Designing a nanobody against Trichogramma odorant-binding protein 1

The target is odorant-binding protein 1 from Trichogramma, or possibly one domain of it: MKLKVSGSIMFILSIYLLNVQCAKMSLEELKKMVKPISSTCKKKNNVPEDLLLASYSGVFAREKSLMCYYRCLATMLKVMNKQGQFSLDKMFAQVDLLVVEELAPRIKEIAKDCYDSTPKVDDACEYTYDLVVCAYNIDSSLSVLSR

The starting binder is a nanobody, numbered sequentially along its chain: QVQLVESGGGSVQAGGSLRLSCAASGNIYYLNALGWFRQAPGKEREGVAALILNAGLTYYADSVKGRFTVSLDNAKNTVYLQMNSLKPEDTALYYCAAARGINVDYVFRLEQWDYWGQGTQVTVSA

In silico complex, binder last:
Amino acid sequence: MKLKVSGSIMFILSIYLLNVQCAKMSLEELKKMVKPISSTCKKKNNVPEDLLLASYSGVFAREKSLMCYYRCLATMLKVMNKQGQFSLDKMFAQVDLLVVEELAPRIKEIAKDCYDSTPKVDDACEYTYDLVVCAYNIDSSLSVLSR
Amino acid sequence: QVQLVESGGGSVQAGGSLRLSCAASGNIYYLNALGWFRQAPGKEREGVAALILNAGLTYYADSVKGRFTVSLDNAKNTVYLQMNSLKPEDTALYYCAAARGINVDYVFRLEQWDYWGQGTQVTVSA
């Protein structure tokens, strides 16, 4: 008598459904995902601790180390390429891939508003910094960078 | 571009009060701070008060602490300077300024302030 295949199919379907359901992150899960990236970019750019801590509460020093820290984050999150070019399409794709549907539309709206209103400058560190400050000023509650 | 337009200056006797306003307009989403500076004849421009947007932190020159208050009306994108107990030494041209980023260890360092208004005169007579 053959072993019933229904048990194996139910197990495979369970694994498949779990993978689909766990594809997207809440704000708190995004904060946790970003922490090791933040630590890497802080070390790479020699960011003074006091400047980084101040930025978590909306005090943004216009210092090269902090500006390039934001560029590093954007590059590692794949919304900016190694040549320092920001892509709104890549930002939208990353948000749709990673972020729960209840947050994604608002994050994309902010990203588009800041992309449209922020003057383009050649220095990618400065440009990324300006985008971060813009986004924070529109809605600081959605910042994924924290203590 | 960011535009800053001051108003509310005038003449007052010592001990009086004035309220200055500064309306900010244009691409204001990437500003981090708004502030007030002043320049008396023959003196260098000096910081008076600053407000860090979104953090709600305020900073004051020692000479004005307890007498001046900076505040923000987000709905109107307008920063105010309430000046009480005015002294003849407060006589100056008062400037509104805005910064795209600020290191609070040296809040009033002029190089941090990217945009400036035209100024409004305050005259305090004895």

Every structure described here, and every gain or loss in binding, is a computed estimate rather than a measurement.

What does N54I do to the binder's CDR2 loop, where Asn54 rests against the target's Tyr136 and Asn137 and hydrogen-bonds to the latter? Predicted binding is far weaker, and the variant has no reliable pose. Isoleucine's side chain cannot form that bond, which may be part of the cost.

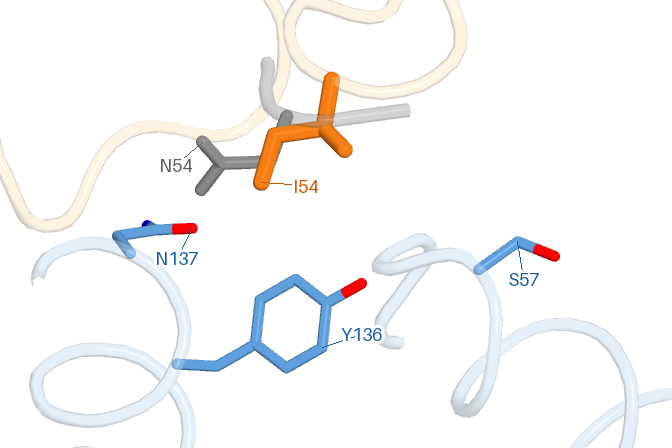
N54I beside the target's Ser57, Tyr136 and Asn137, with the old side chain in gray, the new one in orange and target residues in blue. Only one of the repeated predictions is pictured each time, with dashes for its possible hydrogen bonds; the text counts only contacts that most of the models share.

The binder's Ala55 only grazes the target's Ser57, Gly58 and Val59, so how does the longer side chain of A55Q fare? The calculation disfavors it. The variant cannot be placed with confidence, so its contacts offer no explanation.

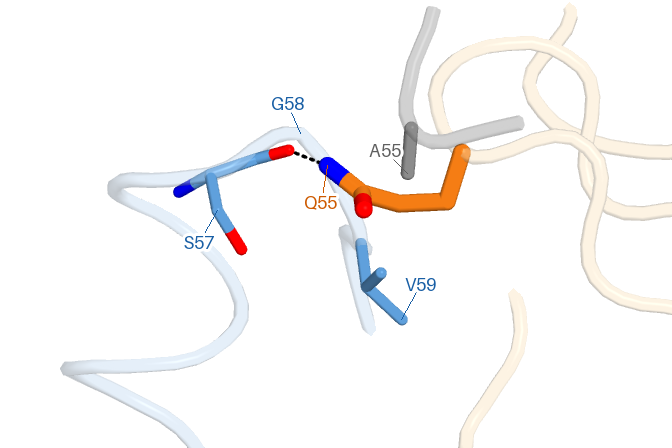
A55Q with the target's Ser57, Gly58 and Val59.

In the binder's CDR3, the backbone of Ile102 hydrogen-bonds to the backbone of the target's Phe60 and Ala61. What follows from I102W? Predicted binding is weaker, and the pose is uncertain. Tryptophan has the same backbone groups, but its bulky ring may make the pairing harder to achieve.

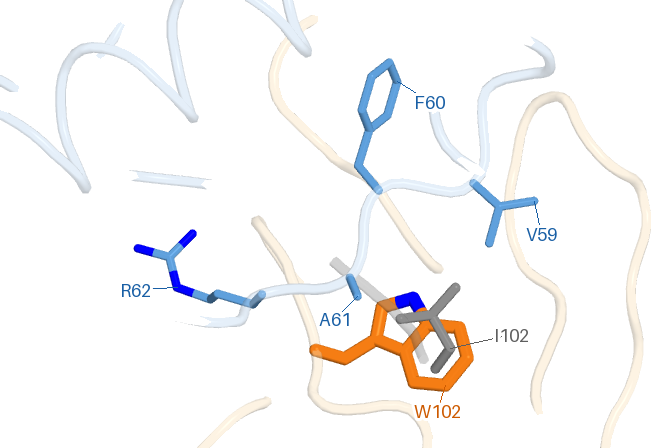
I102W alongside the target's Val59, Phe60, Ala61 and Arg62.

Next door, the binder's Asn103 lies against the target's Ala61. How is N103V received? It is heavily disfavored, with no dependable model of the complex. Valine lacks the polar amide and branches close to the backbone, and either difference could unsettle this loop.

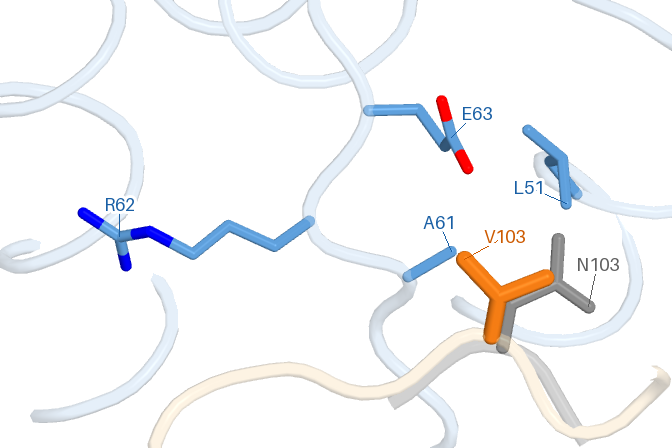
N103V laid onto the earlier design's pose, near the target's Leu51, Ala61, Arg62 and Glu63.

What about L31F in CDR1, where the binder's Leu31 hydrogen-bonds through its backbone to the target's Asn137? Predicted binding is stronger, and this variant replaces the start as the working design. Phe31 keeps the same bond and adds no steady contact, so the contacts do not explain the gain.

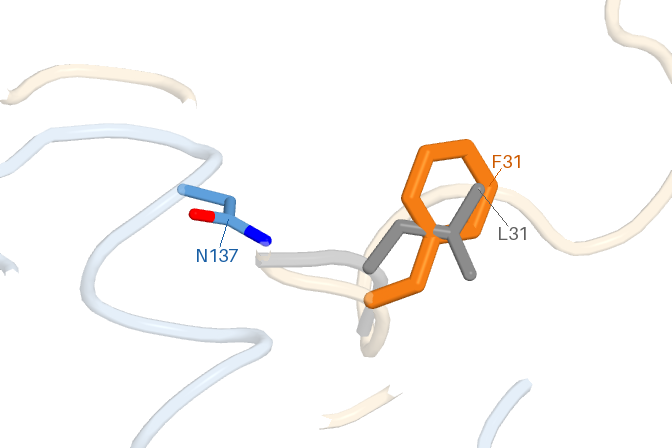
L31F next to the target's Asn137.

With Phe31 in place, what does A55Q do to the binder, whose Ala55 still just brushes the target's Ser57, Gly58 and Val59? It is disfavored relative to the working design. Gln55 leans on Ser57 and hydrogen-bonds to its backbone, but that may not repay the cost of confining a long polar side chain and taking it out of water.

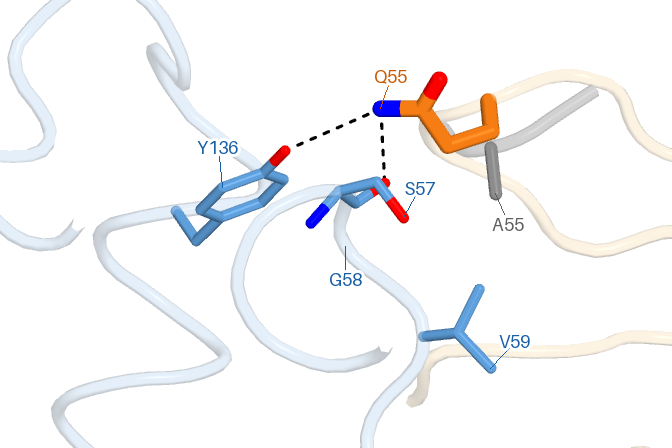
A55Q among the target's Ser57, Gly58, Val59 and Tyr136.

In the working design, Asn103 touches the target's Ala61 and also hydrogen-bonds to its Glu63. Which way does N103L move predicted binding? It becomes weaker. Leu103 makes only glancing contact with the target's Leu51, Ala61 and Glu63. Elsewhere, the binder's Tyr30 reaches the target's Cys134, its Asn54 bonds to the backbone of the target's Asn137, and its Asp105 is no longer near the target's like-charged Asp50. These shifts apparently do not make up for the lost amide.

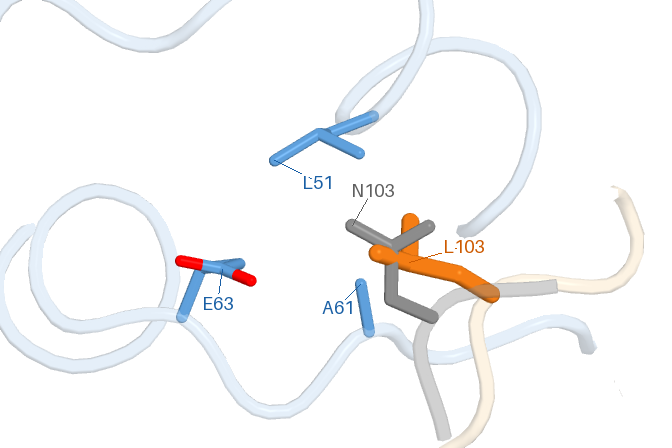
N103L with the target's Leu51, Ala61 and Glu63.

How does the isomeric mutation N103I compare with keeping Asn103 and its contacts to the target's Ala61 and Glu63? Predicted binding is much weaker, and no convincing pose emerges. Isoleucine, like valine, branches at its first side-chain carbon, which suggests that this shape adds to the penalty for losing polarity.

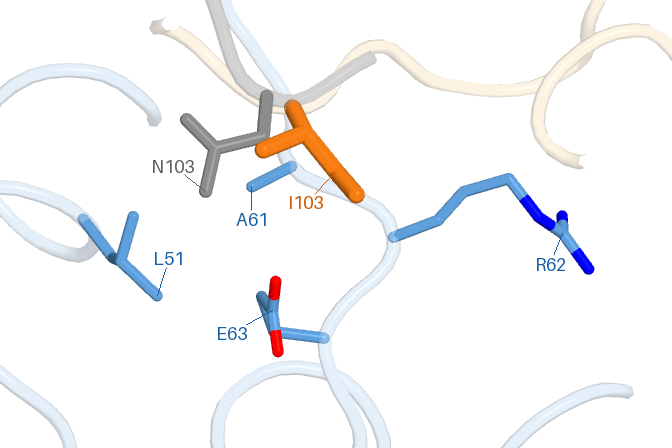
N103I near the target's Leu51, Ala61, Arg62 and Glu63.

The binder's Arg100, in CDR3, lies against the target's Arg62, bringing positive charges together. What happens when R100G removes the side chain? The calculation strongly disfavors the variant and cannot settle on a pose. Arginine's packing may outweigh the repulsion, or glycine may leave the loop too flexible.

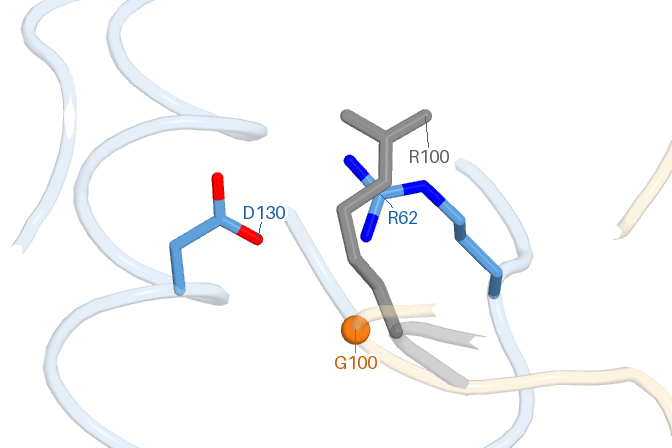
R100G with the target's Arg62 and Asp130.

In CDR1, Tyr29 sits against the target's helical Cys134 and Ile138, with a backbone hydrogen bond to the target's Asn137. What is the effect of Y29L? Predicted binding is far weaker, and the binder's placement is unreliable. Leucine is hydrophobic, but it probably cannot cover this patch as a broad aromatic ring does.

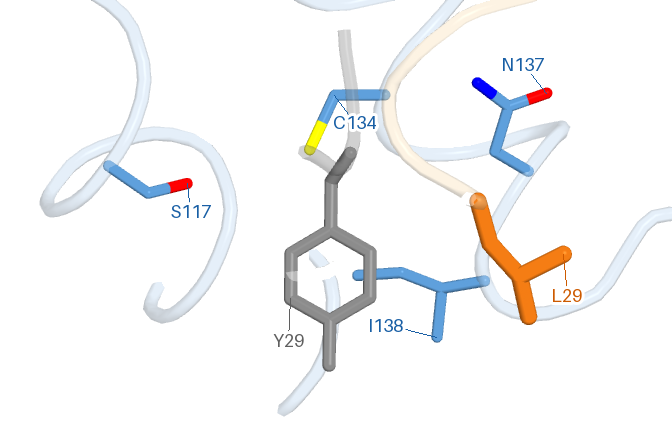
Y29L overlaid on the earlier design's pose, with the target's Ser117, Cys134, Asn137 and Ile138.

How does N54S fare, putting a small polar residue where the binder's Asn54 touches the target's Tyr136 and hydrogen-bonds to its Asn137? It is strongly disfavored. Yet Ser54 keeps those interactions, rests against Asn137 and bonds to the backbone of the target's Gly58. The binder's Tyr30 and Arg100 gain contacts with the target's Thr118 and Asp130 respectively, while its Asn27 loses a bond to the target's Ser117. These changes do not readily explain so large a drop, a reminder that added contacts need not improve a prediction.

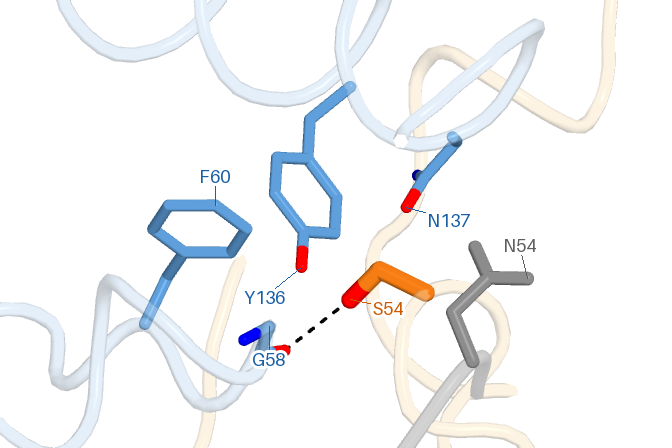
N54S amid the target's Gly58, Phe60, Tyr136 and Asn137.

What does N103D do, keeping the shape of the binder's Asn103 but adding a charge where it meets the target's Ala61 and Glu63? Predicted binding is much weaker, with no trustworthy pose. Aspartate cannot donate a hydrogen bond to Glu63 and would probably repel it.

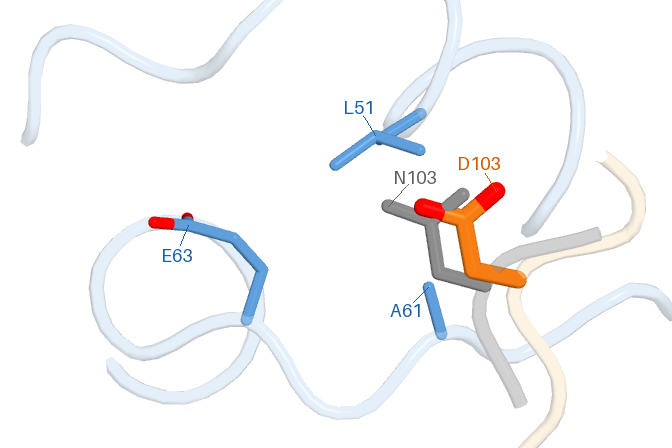
N103D beside the target's Leu51, Ala61 and Glu63.

Back in CDR1, Asn27 touches the target's Ser117 and hydrogen-bonds to its backbone. Where does N27R lead? The calculation disfavors it. Arg27 still touches Ser117 and forms a salt bridge with the target's Asp113, but the backbone bond is gone. Among other shifts, the binder's Arg100 gains a salt bridge with the target's Asp130. Perhaps these charge pairs return too little for restraining and partly dehydrating a long arginine.

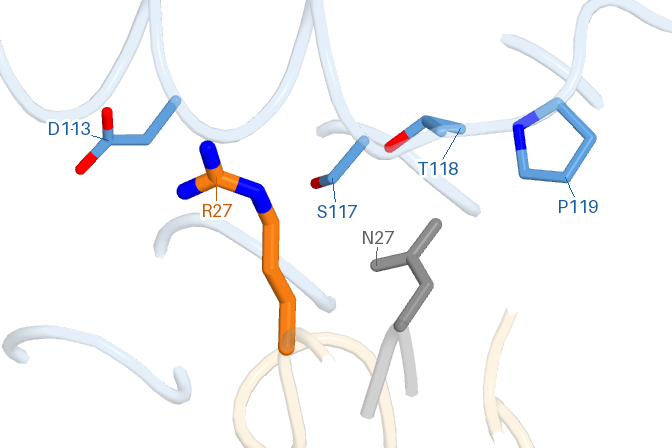
N27R with the target's Asp113, Ser117, Thr118 and Pro119.

Also in CDR1, Asn32 hydrogen-bonds to the backbone of the target's Gly58 and Phe60 and lies against Phe60. What comes of N32V? The variant is favored and becomes the working design. Val32 gives up those bonds and nestles against the target's Phe60 and Val133, while the binder's Arg100 gains a backbone hydrogen bond to the target's Tyr129. A compact nonpolar side chain probably suits these hydrophobic neighbors better than an amide does.

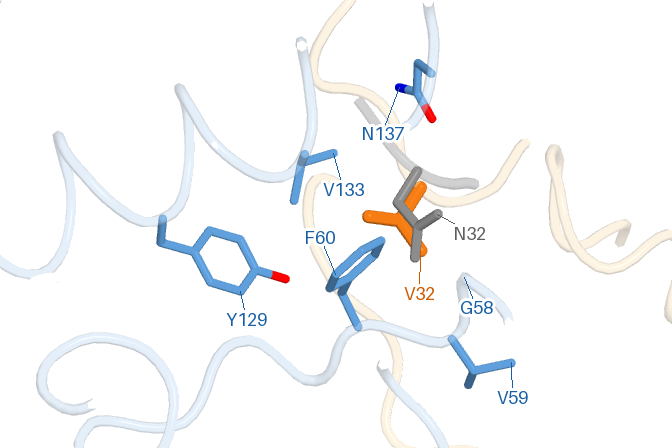
N32V among the target's Gly58, Val59, Phe60, Tyr129, Val133 and Asn137.

And N27L, which replaces the binder's amide that bonds to the backbone of the target's Ser117? Predicted binding is stronger, so Leu27 joins Phe31 and Val32 in the working design. It lies against the target's Pro119, and the binder's Tyr30 gains contact with the target's Thr118. Arginine also gave up the backbone bond, so the benefit likely comes from matching leucine to proline's nonpolar ring.

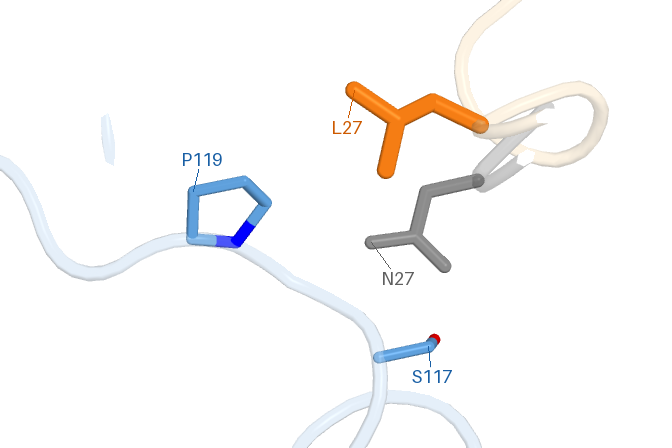
N27L near the target's Ser117 and Pro119.

The binder's Tyr29 still covers the target's Cys134 and Ile138 and bonds through its backbone to the target's Asn137. How does the calculation treat Y29E? It strongly disfavors the mutation and gives no reliable pose. A charge is probably a poor match for this nonpolar patch, and together with Y29L the result points to a need for the ring.

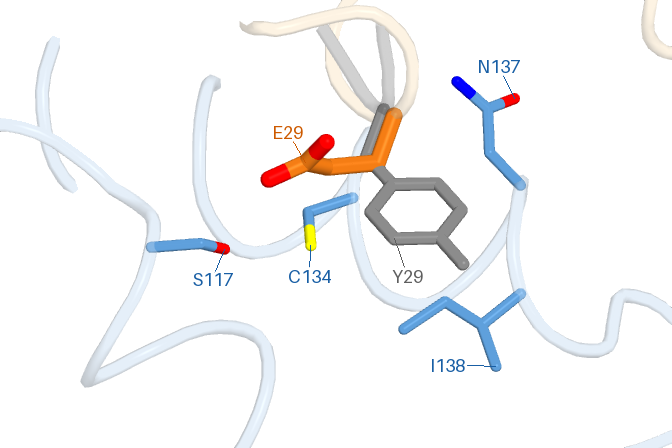
Y29E placed on the earlier design's pose, with the target's Ser117, Cys134, Asn137 and Ile138.

Its neighbor in the binder, Tyr30, now lies along the target's Thr118 and Pro119 and hydrogen-bonds to the backbone of the target's Ser117. What does Y30E bring? Predicted binding is far weaker, and the complex cannot be modelled with confidence. Losing the ring's packing is a likely cause, and a negative charge near the target's Asp130 may add to it.

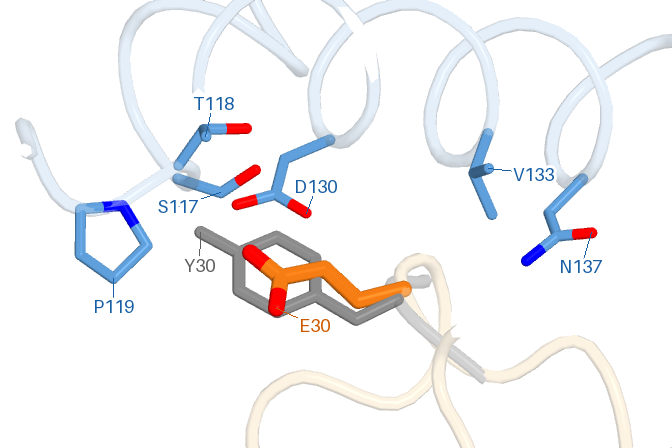
Y30E superimposed on the earlier design's pose, with the target's Ser117, Thr118, Pro119, Asp130, Val133 and Asn137.

In CDR2, the binder's Leu53 has no lasting contact with the target. What does L53I do? It is favored by the calculation and enters the working design. Ile53 has no lasting target contact either, so the contacts leave the gain unexplained, though an effect on the loop's shape is possible.

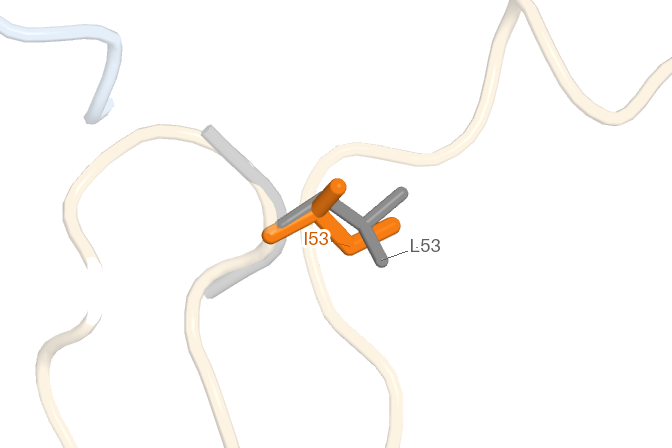
L53I, with no target residue close enough to be drawn.

The best design overall is N27L+L31F+N32V+L53I, which has a confidently modelled interface and far stronger predicted binding than the start. Its sequence is: QVQLVESGGGSVQAGGSLRLSCAASGLIYYFVALGWFRQAPGKEREGVAALIINAGLTYYADSVKGRFTVSLDNAKNTVYLQMNSLKPEDTALYYCAAARGINVDYVFRLEQWDYWGQGTQVTVSA

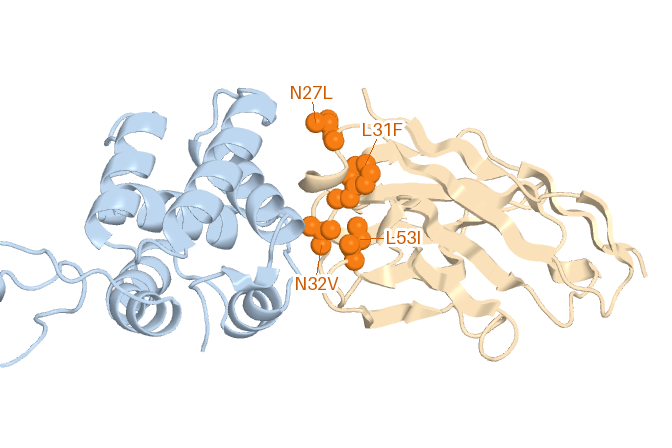
The whole final complex, with the target in pale blue, the binder in pale orange and the side chains that differ from the start as orange spheres.

Against this target, the predictions favor a CDR1 rich in aromatic and nonpolar side chains. The binder's Leu27 meets the target's Pro119, and its Val32 fits against the target's Phe60 and Val133. Tyrosine is preferred at binder position 29, over the target's Cys134, Asn137 and Ile138. It is also preferred at position 30, where in the final model it hydrogen-bonds to the target's Ser117 and Thr118 and touches its Asp130 and Cys134. The target's Asn137 is a polar hub, bonding to the binder's backbone at positions 29 and 31 and to its Asn54. The binder's Phe31 and Ile53 are favored for reasons the contacts do not reveal.

Along the target's loop from Val59 to Glu63, the favored design keeps its own Ile52 against Val59 and pairs the backbone of its Ile102 with Phe60. It retains Arg100, which ends up in a salt bridge with the target's Asp130 despite lying near the target's Arg62. It also keeps Asn103, preferred to every replacement tried although it has no steady contact in the final model.

The predictions argue against replacing the binder's Tyr29 or Tyr30 with glutamate, or Tyr29 with leucine, and against exchanging Asn54 for isoleucine or serine. They also disfavor arginine at binder position 27, glutamine at 55, glycine at 100, tryptophan at 102, and aliphatic or acidic residues at 103. Nonpolar mutations are favored where they meet a matching nonpolar surface, as at positions 27 and 32, while a new hydrogen bond or salt bridge is on its own a poor guide to predicted binding.